# Substitutions in a minibinder against DsbA/DsbL

The target is the thiol:disulfide interchange protein DsbA/DsbL from the Vibrio harveyi group.

Target sequence: PKQGKQYEVLPVSLQEYDLAPLTEAFALTCGHCRSMEEFVPQIESLTDQSVEKMHVTFNESAQVSAIIFYTAVMQLESTPDKAFMADLFTAVQMGADATAEERQIAVEKAFESRNLISPYHLDEAQQKTLFEYITKAEAITTRGQINSVPAFIVN

Starting binder sequence: KKKKKKKRKKKLREKEEEEEDFFEFFDDPDAFPDFPEVIELFIEEIAEAVKPLQKERKENDKGKKSKGKNHVPVFYFDDIAQEVLEELRRKRR

Folding the sequences together gives this model.
Amino acid sequence: PKQGKQYEVLPVSLQEYDLAPLTEAFALTCGHCRSMEEFVPQIESLTDQSVEKMHVTFNESAQVSAIIFYTAVMQLESTPDKAFMADLFTAVQMGADATAEERQIAVEKAFESRNLISPYHLDEAQQKTLFEYITKAEAITTRGQINSVPAFIVN
Amino acid sequence: KKKKKKKRKKKLREKEEEEEDFFEFFDDPDAFPDFPEVIELFIEEIAEAVKPLQKERKENDKGKKSKGKNHVPVFYFDDIAQEVLEELRRKRR
Repeated sequence: PKQGKQYEVLPVSLQEYDLAPLTEAFALTCGHCRSMEEFVPQIESLTDQSVEKMHVTFNESAQVSAIIFYTAVMQLESTPDKAFMADLFTAVQMGADATAEERQIAVEKAFESRNLISPYHLDEAQQKTLFEYITKAEAITTRGQINSVPAFIVN
Repeated sequence: KKKKKKKRKKKLREKEEEEEDFFEFFDDPDAFPDFPEVIELFIEEIAEAVKPLQKERKENDKGKKSKGKNHVPVFYFDDIAQEVLEELRRKRR
């Protein structure tokens, strides 16, 4: 692979954020990211590395989606499993025919069916912890100059 | 934090009708037949980047951590997909 063709180099060190050896930058609003999910096991098998996810915050829709993703991560203390990710992608990407209320219900169902608290019902301490996750994700996105998704950071 | 919660809920409702530009880029019907080929290339690029680092880490785990690499690659799917699609379109005409 050639820099500028197949990959870019991180412009600054991100060592203070303790990124996993193989990190996927993604967004729940991103269709290519949703499609990539079925290939993640192949990547993990070929690399013998777990793919850890970080949600980007490029724009308002990504910031809102990051809240949903990190509400799950905060409670699981790990990347959601394939089935949970699929439910989250489905809820976020329901398309133009769905109302905002229908999408909110789908998000809440994804959390509540797993006995997790949805983003709409977090208490103050949980909101503070969530904010820490979002702040870290924003720092990585901005300082790393990550500008499209999905992207794989080989740390 | 109440402001963030309300803002996030409102953004979900309002932004649902809009897709990111790069997302719609991939919905090009001509791009769909090439998706498995793009994915396979992308996966290979990542795997080849990881193998040397994985070997280094196993050796370093036995002793002191040696000098880390300052060269951390980021593989963007859309960049690789665009290169492949442009190449294929160029070959067709």

All structures and binding changes described here are computational predictions, not experimental observations.

## Lys1Gly and Arg8Gly

Lys1Gly, at the binder's N-terminus, and Arg8Gly, in its first helix, leave predicted affinity about level with the reference, the best design so far and at this point the starting sequence. Lys1 only grazes target Lys128, while Arg8 rests against target Ile67. Neither glycine holds a contact, and the binder shifts, which suggests that both side chains are dispensable. The substitutions are not kept.

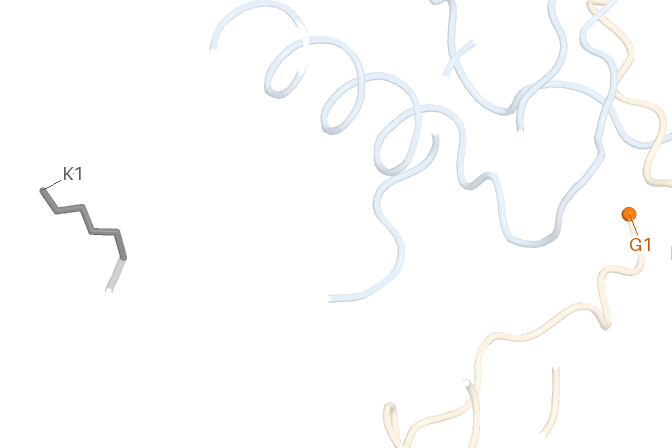
Lys1Gly, with the old binder overlaid on the new pose; old side chains are gray, new ones orange and target residues blue, though none is near enough to appear here. Here and below, any dashes link polar atoms that lie close in one sampled model; the text goes by what most predictions agree on, which may be fewer bonds.

## Pro73Ile and Glu83Leu

With Pro73Ile in the binder's strand and Glu83Leu in its third helix, the modelled interface deteriorates, and the reference stays. Pro73 lies against target Tyr7 and Val154 and forms a backbone hydrogen bond with the latter; Glu83 just brushes target Lys5. The new design cannot be placed reliably on the target. A disturbed strand is a plausible cause, but neither substitution is tested alone.

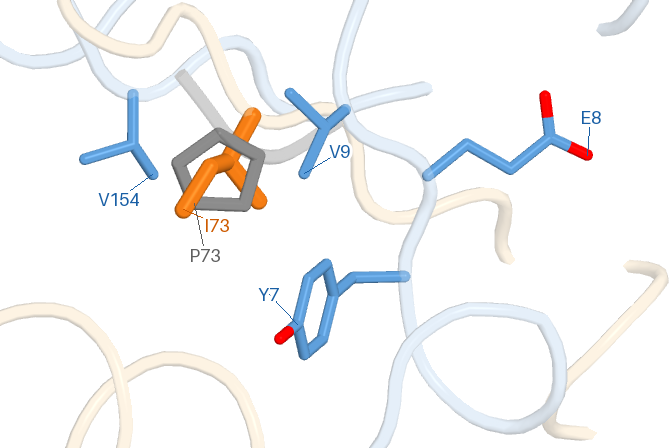
Pro73Ile beside target Tyr7, Glu8, Val9 and Val154.

## Arg13Lys

Arg13Lys, in the first helix, is predicted to be harmless but is not adopted. The arginine scarcely reaches target Ala100, and the lysine has no lasting partner in the shifted pose. The exchange preserves the positive charge at a position with little apparent role in the interface.

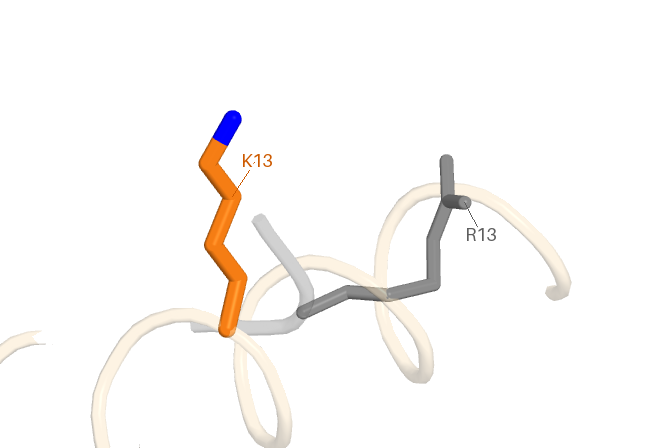
Arg13Lys, with the old binder overlaid on the new pose and no target residue in range.

## Glu20Ser

Predicted affinity holds steady with Glu20Ser, further along the first helix, so the reference is unchanged. Neither glutamate nor serine engages the target consistently. The pose moves and binder Ile46 parts from target Ile43, apparently at little cost.

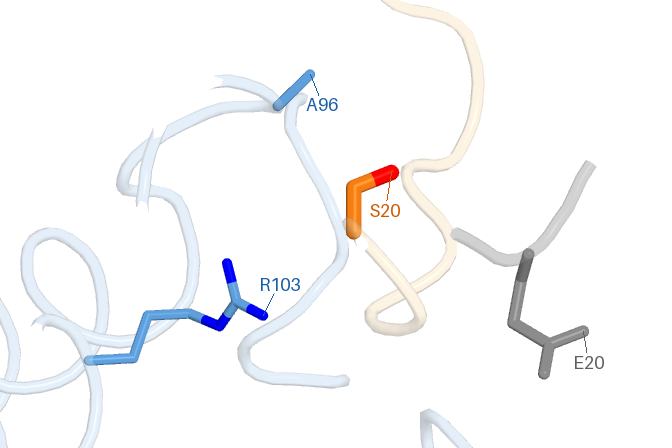
Glu20Ser near target Ala96 and Arg103, with the old binder overlaid on the new pose.

## Lys5Arg

Lys5Arg, early in the first helix, brings neither a predicted gain nor a loss and is set aside. The lysine skims target Leu122 and Gln127. The binder repositions, and the arginine finds no stable partner despite its greater capacity for hydrogen bonding.

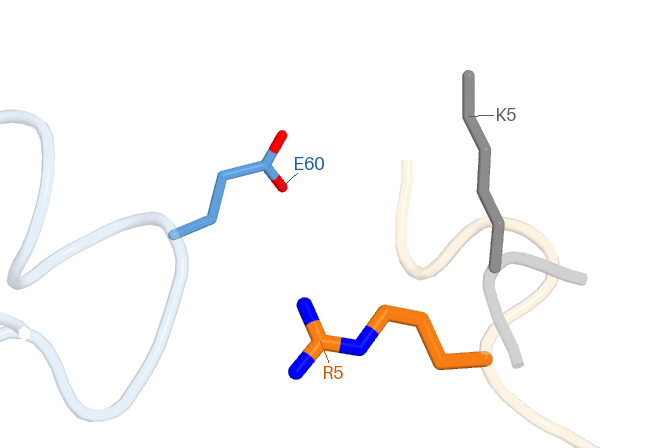
Lys5Arg and target Glu60, with the old binder overlaid on the new pose.

## Lys15Glu and Ile80Leu

Combining Lys15Glu in the first helix with Ile80Leu in the third leaves the modelled interface about as good as the reference, which stands. The charge reversal removes a salt bridge to target Glu60, and Leu80 only brushes target Gln6, where isoleucine sits snugly. Exposed salt bridges often contribute little because water competes for both charges, which may explain the tolerance.

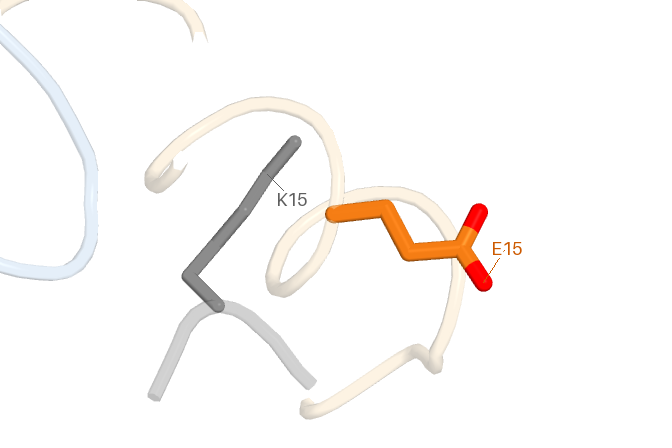
Lys15Glu, with the old binder overlaid on the new pose and no target residue nearby.

## Lys1Asn and Arg8Asn

Lys1Asn and Arg8Asn, at the N-terminal end, make no appreciable difference to predicted affinity and are not retained. In a shifted pose, Asn1 meets target Phe131, and Asn8 keeps the contact with target Ile67. Since glycines fare about as well at both positions, these contacts probably add little.

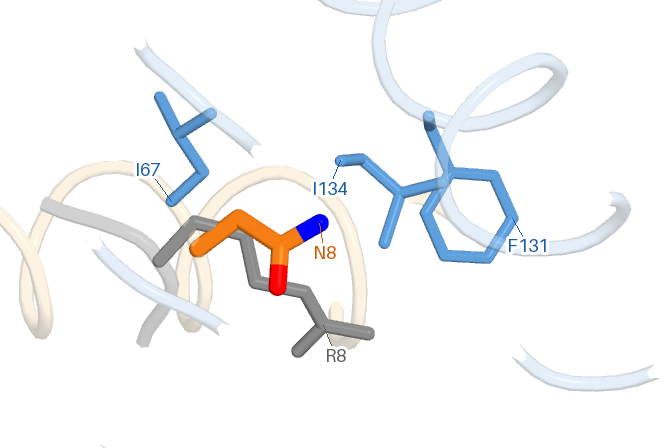
Arg8Asn with target Ile67, Phe131 and Ile134, the old binder overlaid on the new pose.

## Phe22Tyr and Val72Ile

The pair Phe22Tyr, in the first helix, and Val72Ile, in the loop before the strand, is predicted to be neutral and is not kept. Position 22 has no persistent contact with either ring. Ile72 preserves valine's packing and backbone hydrogen bond with target Leu10 and also reaches target Asn155. Either branched hydrophobic side chain seems adequate here.

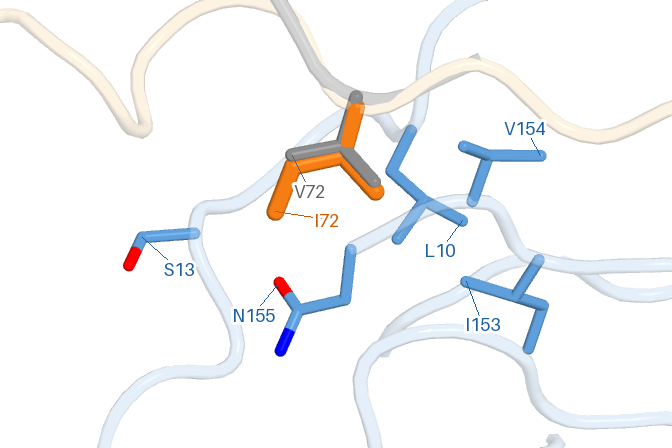
Val72Ile among target Leu10, Ser13, Ile153, Val154 and Asn155.

## Lys5Tyr and Glu16Asp

Predicted affinity is essentially unchanged by Lys5Tyr and Glu16Asp, both in the first helix, and the reference remains. Tyr5 settles against nothing on the target. Glu16 forms a salt bridge with target Arg103, which the shorter aspartate loses. That bridge may be unimportant, or a new hydrogen bond from binder Asp78 to target Ser148 in the shifted pose may compensate.

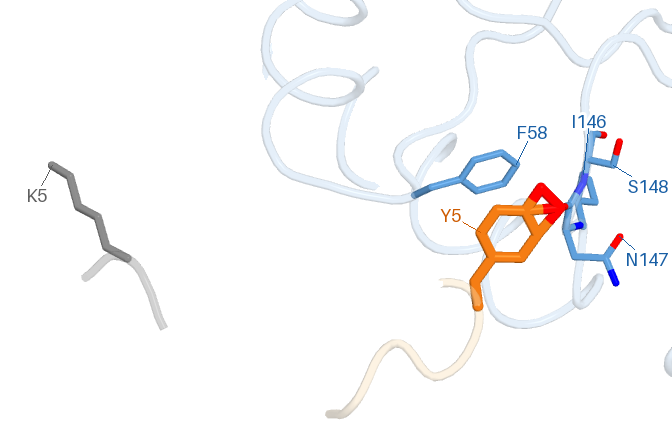
Lys5Tyr with target Phe58, Ile146, Asn147 and Ser148, the old binder overlaid on the new pose.

## Glu45Lys and Val74Ser

Glu45Lys in the second helix and Val74Ser in the strand produce a large predicted loss and are discarded. In the reference, Glu45 lies against target Gln6. Val74 nestles against target Leu10 and Ile153 while its backbone pairs with target Glu8. No dependable pose emerges for the new design. Serine is less hydrophobic and less suited to a strand than valine, so it could weaken both packing and pairing, although the charge reversal at position 45 may contribute.

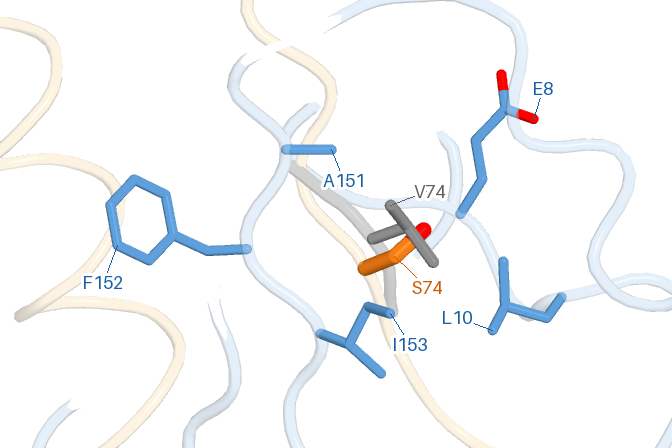
Val74Ser with target Glu8, Leu10, Ala151, Phe152 and Ile153.

## Leu12His and Pro73Tyr

Together, Leu12His in the first helix and Pro73Tyr in the strand are predicted to be harmless, without displacing the reference. His12 gives up leucine's contact with target Val64. Tyr73 keeps the backbone hydrogen bond to target Val154 and lies against target Tyr7 and Val9. Proline therefore appears nonessential, and the earlier predicted loss may reflect isoleucine's particular shape or the accompanying Glu83Leu.

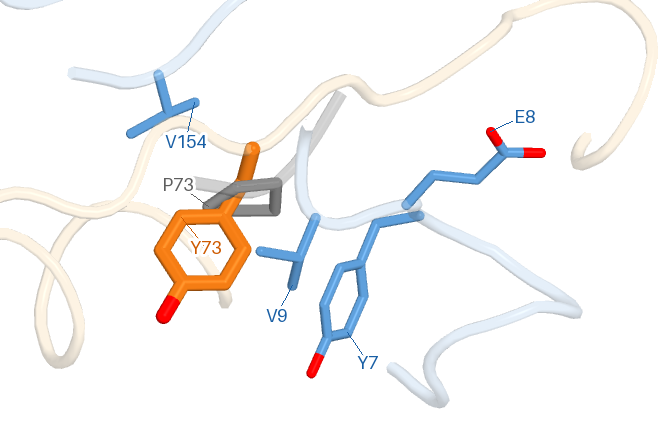
Pro73Tyr beside target Tyr7, Glu8, Val9 and Val154.

## Lys11Ser

With Lys11Ser in the first helix, the modelled interface neither improves nor deteriorates, and lysine stays. The short serine loses the contact with target Glu60, while binder Glu16 and Phe26 pick up target Val64 and Cys30, respectively. The contacts of this helix seem easily exchanged for others.

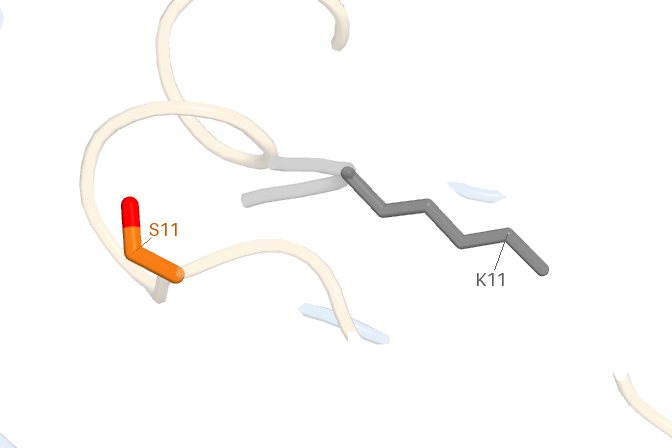
Lys11Ser, with the old binder overlaid on the new pose and no target residue close enough to show.

## Pro36Leu and Ala49Ser

With Pro36Leu and Ala49Ser, both in the second helix, predicted affinity increases, and this design becomes the reference. Pro36 has no regular partner, whereas leucine reaches the ring of target Phe39. Ser49 only grazes target Val154, against which alanine packs, and binder Ile46 loses touch with target Leu22 and Ile43. Leucine may help by covering hydrophobic surface or by restoring the backbone NH that proline lacks, but the effects of the two substitutions cannot be separated.

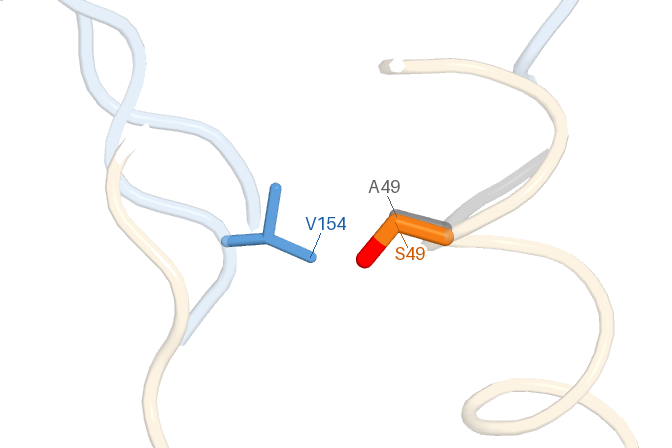
Ala49Ser next to target Val154.

## Asp78Arg

Asp78Arg, in the third helix, yields a predicted gain and is carried into the reference. Aspartate hydrogen-bonds to target Ser148, while arginine lies against that residue. The pose also shifts: binder Ile46, Ala47 and Leu53 gain contacts with target Ile43, Leu46 and Tyr7, respectively, as binder Leu36 leaves target Phe39.

The benefit may come from this reseating of the second helix. Charge could also matter, since neighbouring binder Asp79 sits near target Glu8 and arginine makes the region less negative.

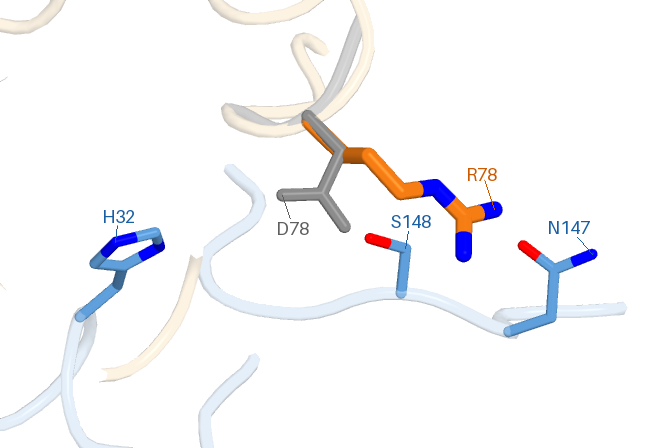
Asp78Arg with target His32, Asn147 and Ser148.

## Glu45Tyr and Ala81Tyr

When Glu45Tyr enters the second helix and Ala81Tyr the third, the modelled interface improves, and both join the reference. Tyr45 keeps glutamate's contact with target Gln6 and adds target Pro1, plausibly because aromatic rings pack well against proline. Position 81 has no sustained target contact before or after.

Elsewhere, binder Glu48 meets target Pro1, and target Gln6 gains packing from binder Ile80 and a hydrogen bond from binder Glu83. Binder Phe77 loses target Met36. Fuller coverage of the target's N-terminus is a likely explanation, though an indirect contribution from Tyr81 cannot be excluded.

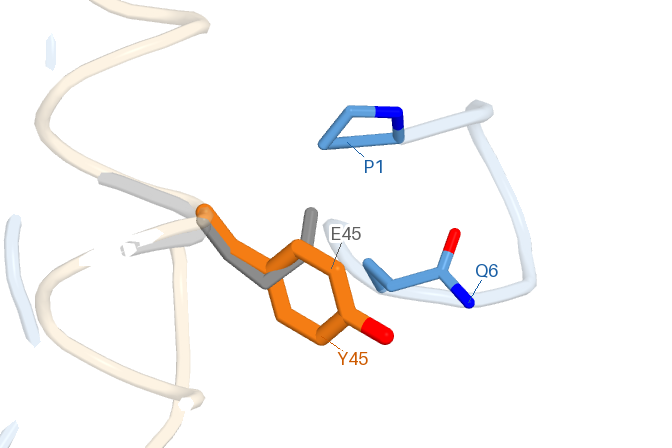
Glu45Tyr beside target Pro1 and Gln6.

## Ile39Thr and Ile43Ala

Ile39Thr and Ile43Ala, on adjacent turns of the second helix, are predicted to be very harmful and are rejected. Thr39 still touches target Met36 and Phe39, but brings a hydroxyl to a nonpolar surface. Ala43 stays against target Phe39 and Ile43 while losing target Gln42. Most of their partners thus remain, which suggests that this patch needs hydrophobic bulk as well as proximity. How the loss divides between the substitutions is unknown.

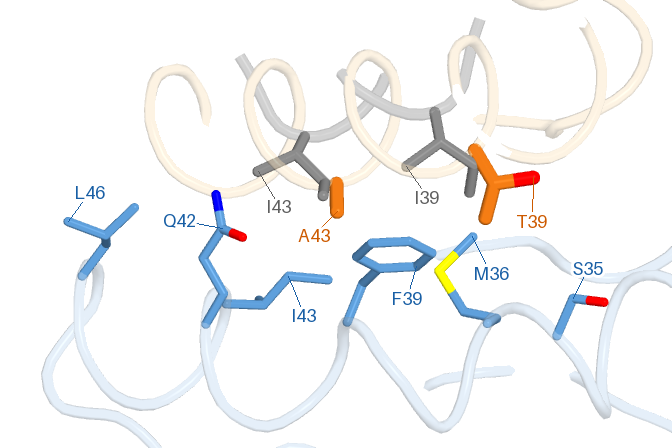
Ile43Ala and Ile39Thr facing target Ser35, Met36, Phe39, Gln42, Ile43 and Leu46.

## Tyr45Phe and Ser49Pro

With Tyr45Phe and Ser49Pro in the second helix, predicted affinity decreases sharply, so the reference is retained. Tyr45 covers target Pro1 and Gln6, and Ser49 lightly brushes that same proline; the new design has no trustworthy placement. Alanine and serine are both accommodated at position 49, whereas proline breaks helical hydrogen bonding and may kink the helix. This seems a likelier cause than losing the tyrosine hydroxyl, but neither change is isolated.

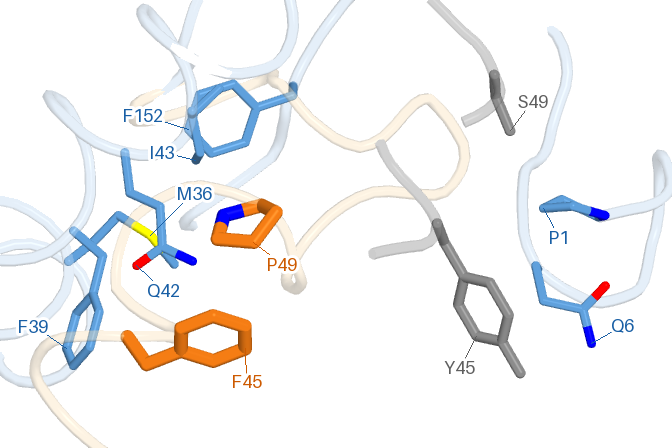
Tyr45Phe and Ser49Pro overlaid on the earlier design's pose, with target residues including Pro1, Gln6, Phe39 and Phe152.

## What the target wants from a binder

The best design overall carries Pro36Leu, Glu45Tyr, Ala49Ser, Asp78Arg and Ala81Tyr. It shows a large predicted gain over the start, and its interface is modelled with confidence.

Final binder sequence: KKKKKKKRKKKLREKEEEEEDFFEFFDDPDAFPDFLEVIELFIEYIAESVKPLQKERKENDKGKKSKGKNHVPVFYFRDIYQEVLEELRRKRR

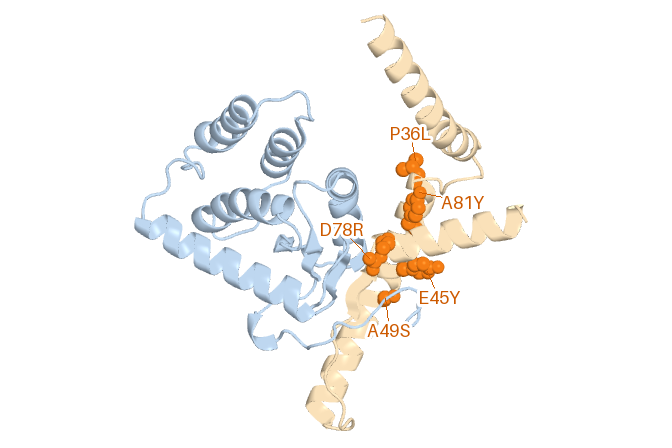
The final complex, with the target pale blue, the binder pale orange and side chains that differ from the start as orange spheres.

The predictions favor an unbroken second helix with a bulky hydrophobic face. Binder Phe35, Ile39, Phe42, Ile43 and Ile46 cover the surface around target His32, Met36, Phe39, Ile43 and Phe152, and binder Leu36 again meets target Phe39 in the final model. Tyrosine at binder position 45 appears to suit target Pro1 and Gln6. Further along, binder Val50 rests on target Val154, while the polar Gln54 and Arg57 hydrogen-bond to target residues including Gln49 and Asn155.

They also favor an extended segment at binder positions 72 to 77, whose backbone pairs with target Glu8 and Leu10 on one side and Pro150, Phe152 and Val154 on the other. Valine or isoleucine serves at 72, proline or tyrosine at 73, and valine at 74; the aromatic residues at 75 to 77 pack against the target but are never varied. Arginine is preferred to aspartate at 78, where it ends up against target Ser148 and hydrogen-bonded to target Asn147.

The changes to avoid, all inferred from paired substitutions, are small or polar side chains at binder positions 39, 43 and 74, proline at 49, and Pro73Ile combined with Glu83Leu. The first helix offers little: no design that alters it shows a clear change in predicted affinity, and it is absent from the final interface.